Engineer: How does a nanobody grip a surface that mixes greasy side chains, charged groups and exposed backbone, each needing a different kind of partner? That is the problem at this site on a YdhR family protein from Mycobacteriales.

The target sequence is: MHAQLITYKPAGIDNDRYAAEFIEPFTEYFAGLDTLVTKVWFGSPDTPVHGGFYVWQNKEAMDAFMSSDAAKDIMSREYITELTSQDWPVNVPSSIRSRGLSEANAV

The starting nanobody is: QVQLVESGGGLVQAGDSLRLSCAASGRNYNAFNMGWFRQAPGKERERVASISSSDGSTDYADSVKGRFTISRDNAKRTLYLQMNTLKPEDTAVYYCAAWFGSDPDYWGQGTQVTVSS

In silico complex, binder last:
Amino acid sequence: MHAQLITYKPAGIDNDRYAAEFIEPFTEYFAGLDTLVTKVWFGSPDTPVHGGFYVWQNKEAMDAFMSSDAAKDIMSREYITELTSQDWPVNVPSSIRSRGLSEANAV
Amino acid sequence: QVQLVESGGGLVQAGDSLRLSCAASGRNYNAFNMGWFRQAPGKERERVASISSSDGSTDYADSVKGRFTISRDNAKRTLYLQMNTLKPEDTAVYYCAAWFGSDPDYWGQGTQVTVSS
Repeated sequence: MHAQLITYKPAGIDNDRYAAEFIEPFTEYFAGLDTLVTKVWFGSPDTPVHGGFYVWQNKEAMDAFMSSDAAKDIMSREYITELTSQDWPVNVPSSIRSRGLSEANAV
Repeated sequence: QVQLVESGGGLVQAGDSLRLSCAASGRNYNAFNMGWFRQAPGKERERVASISSSDGSTDYADSVKGRFTISRDNAKRTLYLQMNTLKPEDTAVYYCAAWFGSDPDYWGQGTQVTVSS
């Protein structure tokens, strides 16, 4: 399993259009990814920093997403600014013990 | 949406040093992995060095380990390649590249490095 933190600052788009054009369609995109174990979305309309915490089945799954047309689409949107991405291997036993992962997801 | 411009190439003698620079422009610069590639006449383009956007970790081709150093200055949006102890086999066009995933998405125009014996 491989963890990823992506952060960015939405700029130059109002909240309703950001929700309709970015949050909603990409929520459905990530919900359909079989290689994504979990994603925690963060940020609210009043906060400058948005993003997600991802757990991928493996690093190859993360790399495939980052090379995908979906990732390129995200990066091309003018209102996505100051994007950063960091990633780490997951400590699976500790994450299960502290309820960050379920045992079903660790298979 | 990312533009890369290399500089610092030239003609040098074997054993000399050169420093290549790559000026980058565009949104989300800090999210890109970056690297140097080179292509000698009649050969395929090969990776020389790369630096991860995630943790700044570096990777080098075996042929340049210990002689070349990649570095990145995010404030100046500039990628560097310090090339020490140059050899004639280092003669090539050197390209700056940037990518999110595993393969380069954006390329510079290249800068010629020629090492005479």

Analyst: The structures and binding effects are all model predictions, so experiments might show something different. Numbering runs sequentially along each chain, with no antibody scheme.

At the start, Arg27, Asn28 and Ala31 in the binder's CDR1 lie along the target from Met75 to Leu83. Ser54 in CDR2 hydrogen-bonds to target Asp87. In CDR3, Phe100 rests on target Met66 and Met75, while Asp105 forms a salt bridge with target Lys72. Each variant is compared with the best design so far, the parent sequence.

Engineer: What does p.Arg27Phe do in CDR1?

Analyst: It is predicted to be strongly deleterious. Binder Arg27 hydrogen-bonds to the backbone of target Ser76 and lies against Glu78, whereas the variant has no reliable placement. A phenyl ring cannot donate that bond, which may explain the loss.

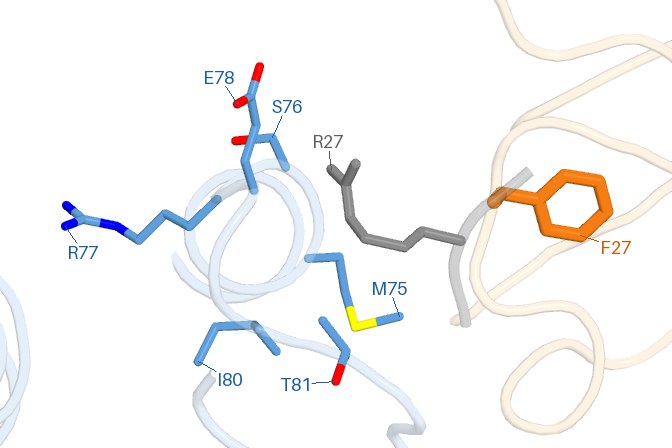
The p.Arg27Phe swap is laid onto the parent's pose near target Ser76 and Glu78, with the old side chain gray, the new one orange and target residues blue. Dashes in these pictures mark polar contacts in a single prediction; the discussion ignores those that don't recur across predictions.

Engineer: And p.Tyr106Trp, in CDR3?

Analyst: That is predicted to be neutral, so it is not kept. Neither ring makes lasting contact with the target. Binder Asn28 gains a bond to the backbone of target Met75 and loses its packing on Thr81, with no evident net effect.

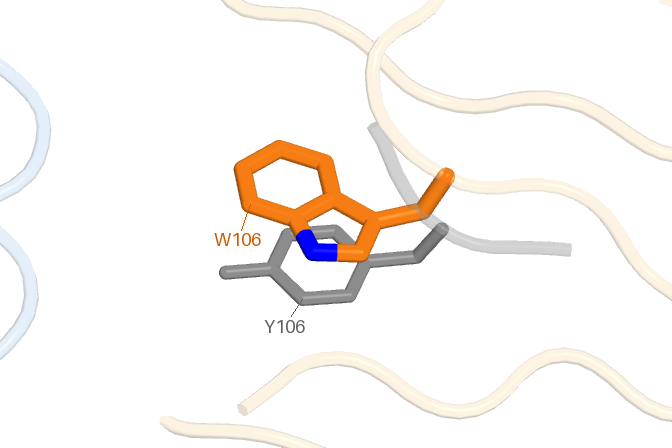
The p.Tyr106Trp swap is shown, with no target residue near enough to draw.

Engineer: How does p.Phe100Val fare in the same loop?

Analyst: It is predicted to bind about as well, and the parent sequence stays. The smaller valine still reaches target Met66, but both it and binder Asn28 lose touch with target Met75. The contacts do not explain why that costs so little.

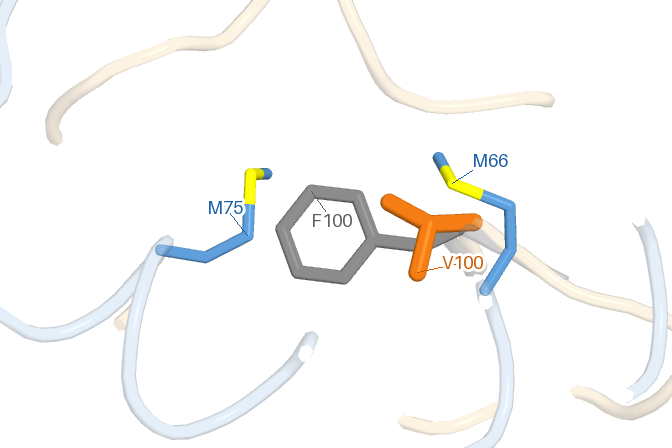
The p.Phe100Val swap appears beside target Met66 and Met75.

Engineer: What about p.Ala31Met in CDR1?

Analyst: This variant is expected to be a much weaker binder. Alanine's methyl group sits against target Leu83, and with methionine the complex cannot be modelled with confidence. A long, flexible chain may fit poorly here.

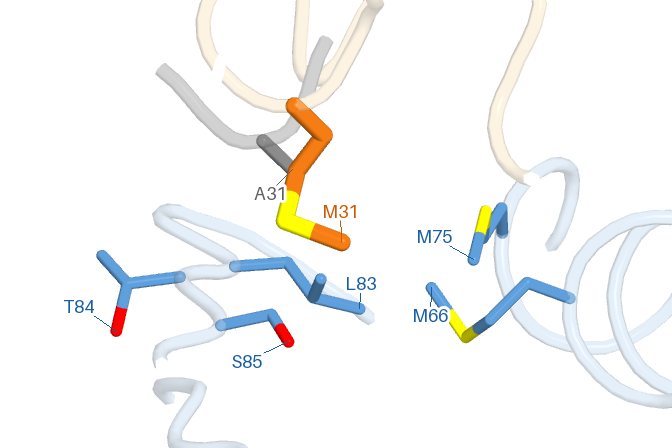
The p.Ala31Met swap is shown with target Met66, Met75 and Leu83 to Ser85.

Engineer: What happens with p.Phe100Leu?

Analyst: It is predicted to bind better and becomes the parent sequence. Leucine touches target Met66 and Met75, just as phenylalanine does. Perhaps it fits these methionines more comfortably than a flat ring, while keeping the reach that valine lacks.

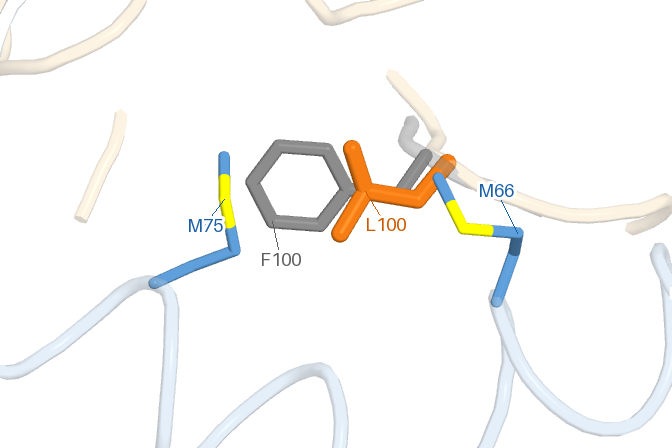
The p.Phe100Leu swap is drawn with target Met66 and Met75.

Engineer: How about p.Tyr29Phe + p.Ser52Trp, across CDR1 and CDR2?

Analyst: The pair is predicted to destabilize the complex greatly. Neither position holds the target before or after, yet binder Ser54 loses its hydrogen bonds to target Asp87. New contacts from binder Asn28 and Asp105 do not compensate. The loops may shift, though neither swap can be blamed alone.

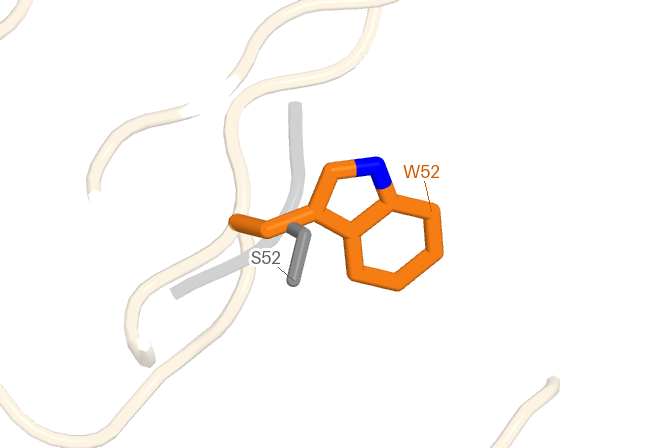
The p.Ser52Trp swap is shown, with no target residue within drawing range.

Engineer: What follows from p.Gly101Arg in CDR3?

Analyst: It is a far poorer predicted binder. Glycine only grazes target Asp63, Met66 and Ser67, and arginine leaves the binding mode uncertain. There may be little room beside that helix, or the loop may need glycine's backbone freedom.

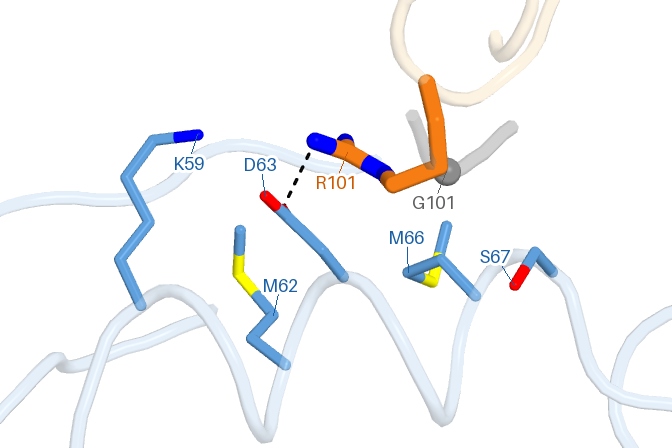
The p.Gly101Arg swap is shown near target Asp63, Met66 and Ser67.

Engineer: And p.Ser54Tyr + p.Asp105Glu, in CDR2 and CDR3?

Analyst: Together they are predicted to be strongly deleterious. Binder Ser54 bonds to the backbone and side chain of target Asp87, and binder Asp105 pairs with target Lys72. No dependable structure emerges for the variant. Both swaps move a polar group farther out, so either could spoil the geometry.

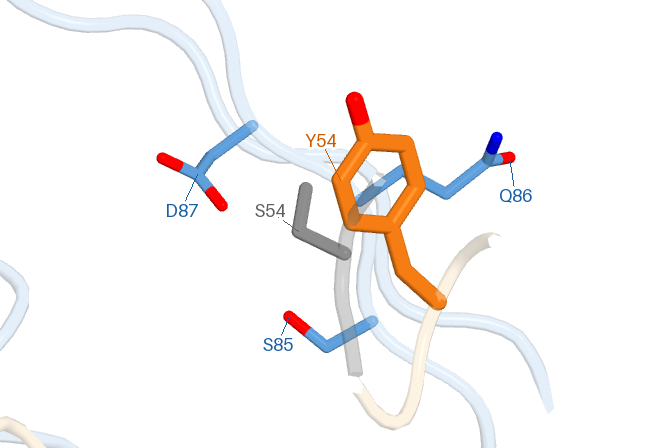
The p.Ser54Tyr swap appears with target Ser85, Gln86 and Asp87.

Engineer: What does p.Leu100Met + p.Tyr106Trp do in CDR3?

Analyst: It is predicted to stabilize the complex, and both swaps join the parent sequence. Binder Met100 keeps target Met66 and Met75 and adds Ala71 and Lys72. Binder Trp106 now leans on target Lys72, as does binder Asp105, and binder Gln1 meets target Ser76.

Flexible methionine may follow this helical surface well, while tryptophan covers the lysine's hydrocarbon stem. The tryptophan swap is neutral in the starting design, but methionine is never tried alone, so the credit stays with the pair.

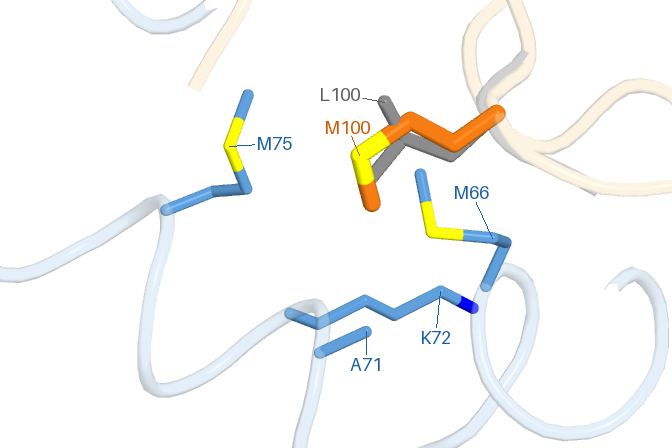
The p.Leu100Met swap is shown among target Met66, Ala71, Lys72 and Met75.

Engineer: What about p.Ala31Phe?

Analyst: It is predicted to bind worse. The ring extends beyond target Leu83 to Met66, Thr84 and Ser85, and binder Trp106 reaches target Met75. However, binder Asn28 stops packing on that methionine, and binder Ser54 loses its bond to the backbone of target Asp87. The ring may gain surface by displacing its neighbours.

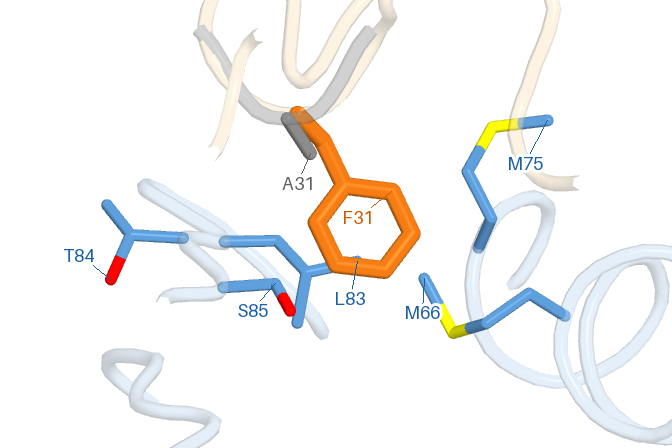
The p.Ala31Phe swap is drawn beside target Met66 and Leu83 to Ser85.

Engineer: And p.Ala31Ile?

Analyst: This one is predicted to be beneficial and is carried forward. Isoleucine reaches the same target residues as phenylalanine, but binder Ser54 keeps its bonds. At target Met75, binder Trp106 gains packing and binder Asn28 trades packing for a backbone hydrogen bond. Binder Gln1 and Arg27 let go of target Ser76.

A compact, branched chain seems to suit this spot better than a ring or a long chain, although the methionine variant comes from an earlier parent.

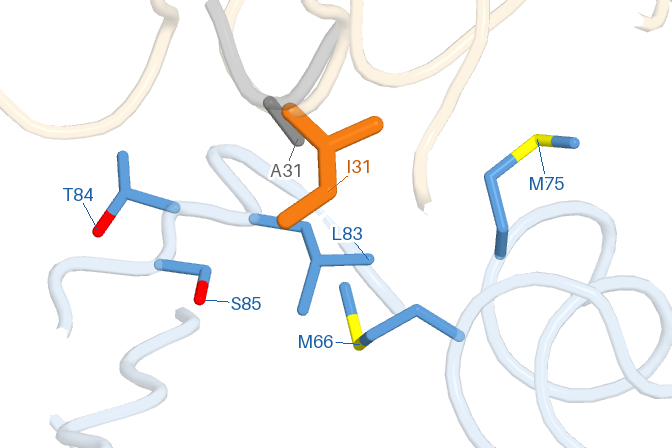
The p.Ala31Ile swap is drawn beside target Met66 and Leu83 to Ser85.

Engineer: How does p.Ser53Trp + p.Met100Phe fare, in CDR2 and CDR3?

Analyst: It is expected to be a much weaker binder. In the parent, binder Ser53 just brushes target Ser85 and binder Met100 nestles against the helical patch. The variant has no trustworthy pose. Either ring might crowd the interface, and this pair cannot separate them.

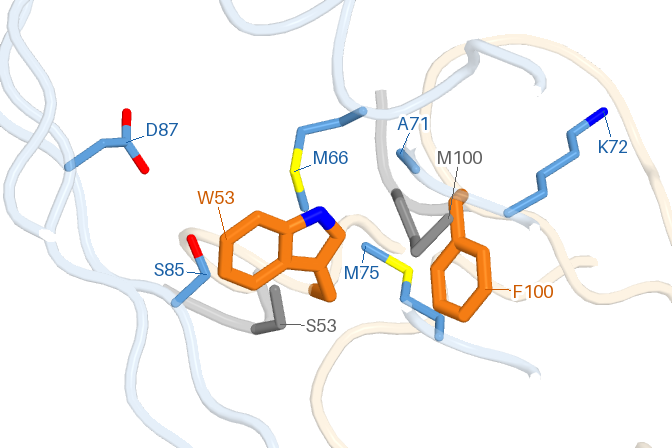
The p.Ser53Trp + p.Met100Phe swaps are shown with target Met66, Met75, Ser85 and Asp87.

Engineer: What does p.Ser54Asn do?

Analyst: It is predicted to be deleterious. Asparagine bonds to the backbone and side chain of target Asp87 as serine does, so the contacts leave the decline unexplained.

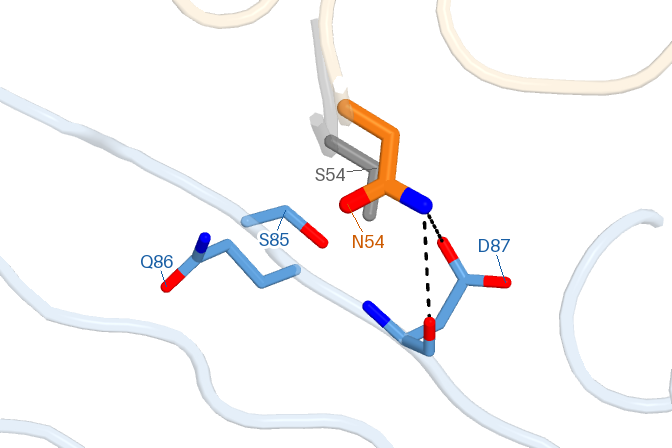
The p.Ser54Asn swap appears next to target Ser85, Gln86 and Asp87.

Engineer: And p.Asn30Phe + p.Gly101Trp, in CDR1 and CDR3?

Analyst: That variant is predicted to bind far worse. Binder Asn30 only skims target Leu83 and Thr84, as binder Gly101 skims the helix, and with both enlarged the nanobody finds no convincing position. This fits a shortage of room at position 101, though the swap at 30 could contribute.

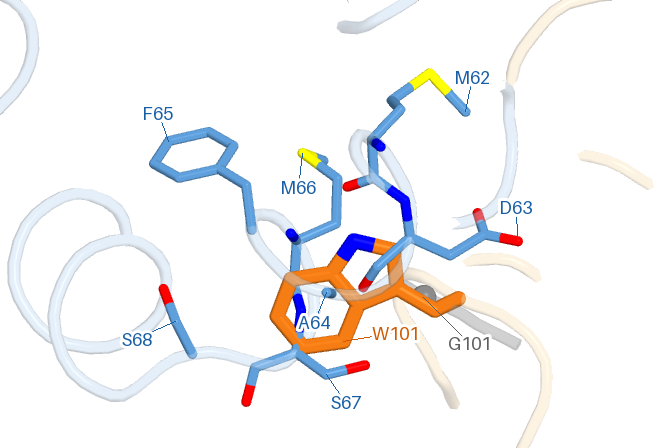
The p.Gly101Trp swap is laid onto the parent's pose beside target Met62 to Ser68.

Engineer: What about p.Arg27Lys + p.Asp105Gly, in those same loops?

Analyst: The combination is predicted to destabilize the complex severely. In this parent, binder Arg27 bonds to the backbone of target Arg77, Glu78 and Ile80. Lysine bonds to that of Met75, Arg77 and Ile80, giving up Glu78 altogether. Glycine at 105 removes the salt bridge and packing with target Lys72.

Contacts also shift at binder Asn28 and Ile31, and binder Ser54 loses the backbone of target Asp87. The missing salt bridge is a plausible cause, but it is not isolated.

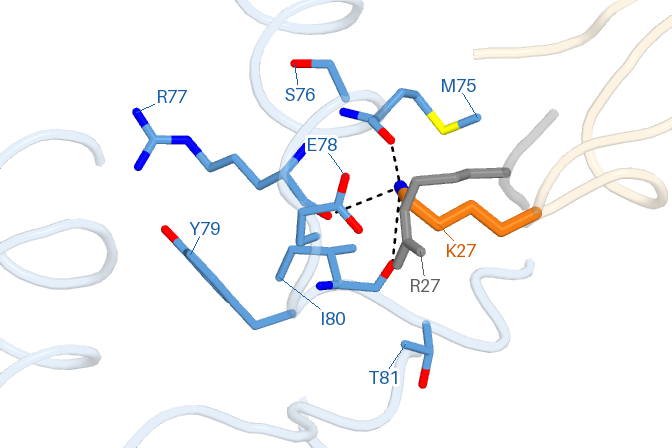
The p.Arg27Lys swap is shown along target Met75 to Thr81.

Engineer: How does p.Asn30Ser fare?

Analyst: It is predicted to be neutral and is not retained. Both small polar residues make only glancing contact with target Leu83 and Thr84, so there seems little to gain or lose.

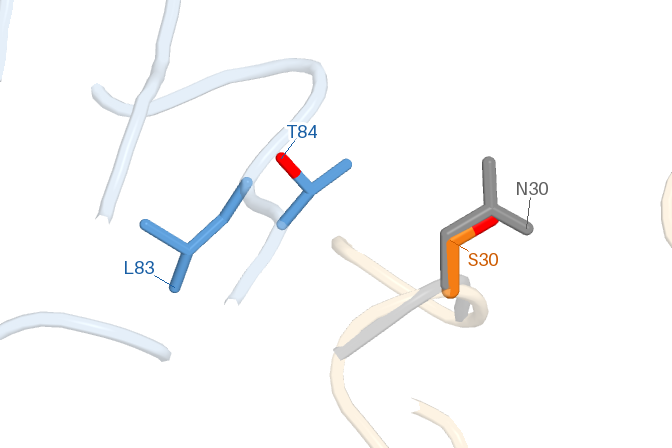
The p.Asn30Ser swap appears near target Leu83 and Thr84.

Engineer: And p.Met100Phe by itself?

Analyst: It is a far poorer predicted binder. Methionine contacts target Met66, Ala71, Lys72 and Met75, while phenylalanine gives no reliable complex, even without the swap at 53. Yet the starting design accommodates Phe100. Binder Ile31 and Trp106 now touch the same target methionines and may leave too little room for a rigid ring.

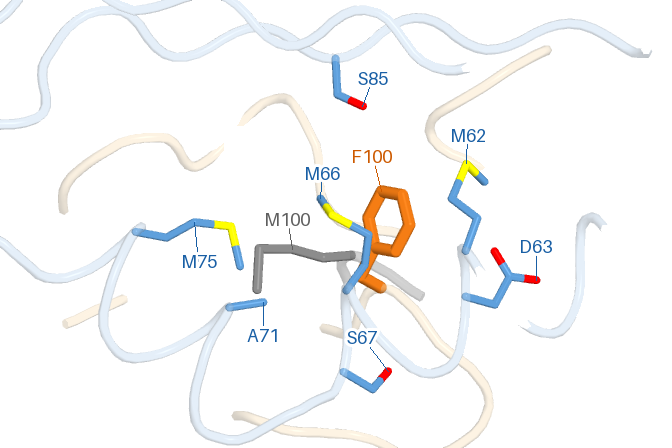
The p.Met100Phe swap is shown with target Met66, Ala71 and Met75.

Engineer: Which design comes out best overall?

Analyst: The one carrying p.Ala31Ile + p.Phe100Met + p.Tyr106Trp. It is predicted to bind far better than the start, with moderate confidence in its modelled interface.

Its sequence is: QVQLVESGGGLVQAGDSLRLSCAASGRNYNIFNMGWFRQAPGKERERVASISSSDGSTDYADSVKGRFTISRDNAKRTLYLQMNTLKPEDTAVYYCAAWMGSDPDWWGQGTQVTVSS

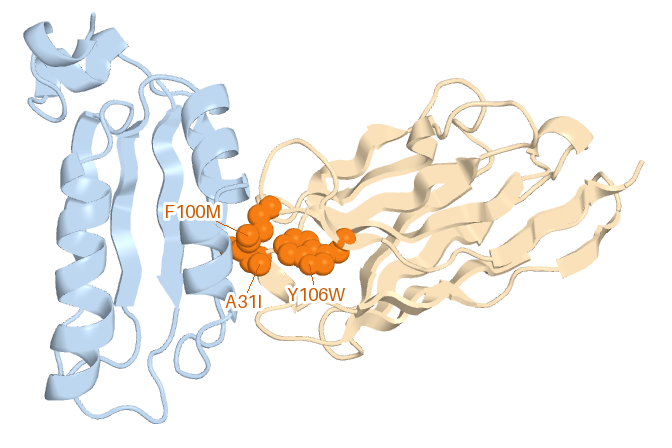
The whole final complex shows the target in pale blue and the binder in pale orange, with side chains that differ from the start as orange spheres.

Engineer: So what does this target want from a binder?

Analyst: The predictions favor closely fitted hydrophobic side chains around target Met66, Met75 and Leu83. On the binder, that means branched Ile31, flexible Met100, and aromatic Phe32 and Trp106 against target Met75.

They also favor keeping the polar anchors: binder Arg27 and Asn28 to hydrogen-bond with the target's exposed backbone, a small serine at 54 for target Asp87, and aspartate at 105 for target Lys72.

They argue against phenylalanine at binder position 27, methionine or phenylalanine at 31, asparagine at 54, and large replacements for Gly101. Bulky aromatics in CDR2 are suspect too, though they appear only in paired swaps. Phenylalanine at 100 is disfavored once Ile31 and Trp106 are present, so each side chain needs judging alongside its neighbours.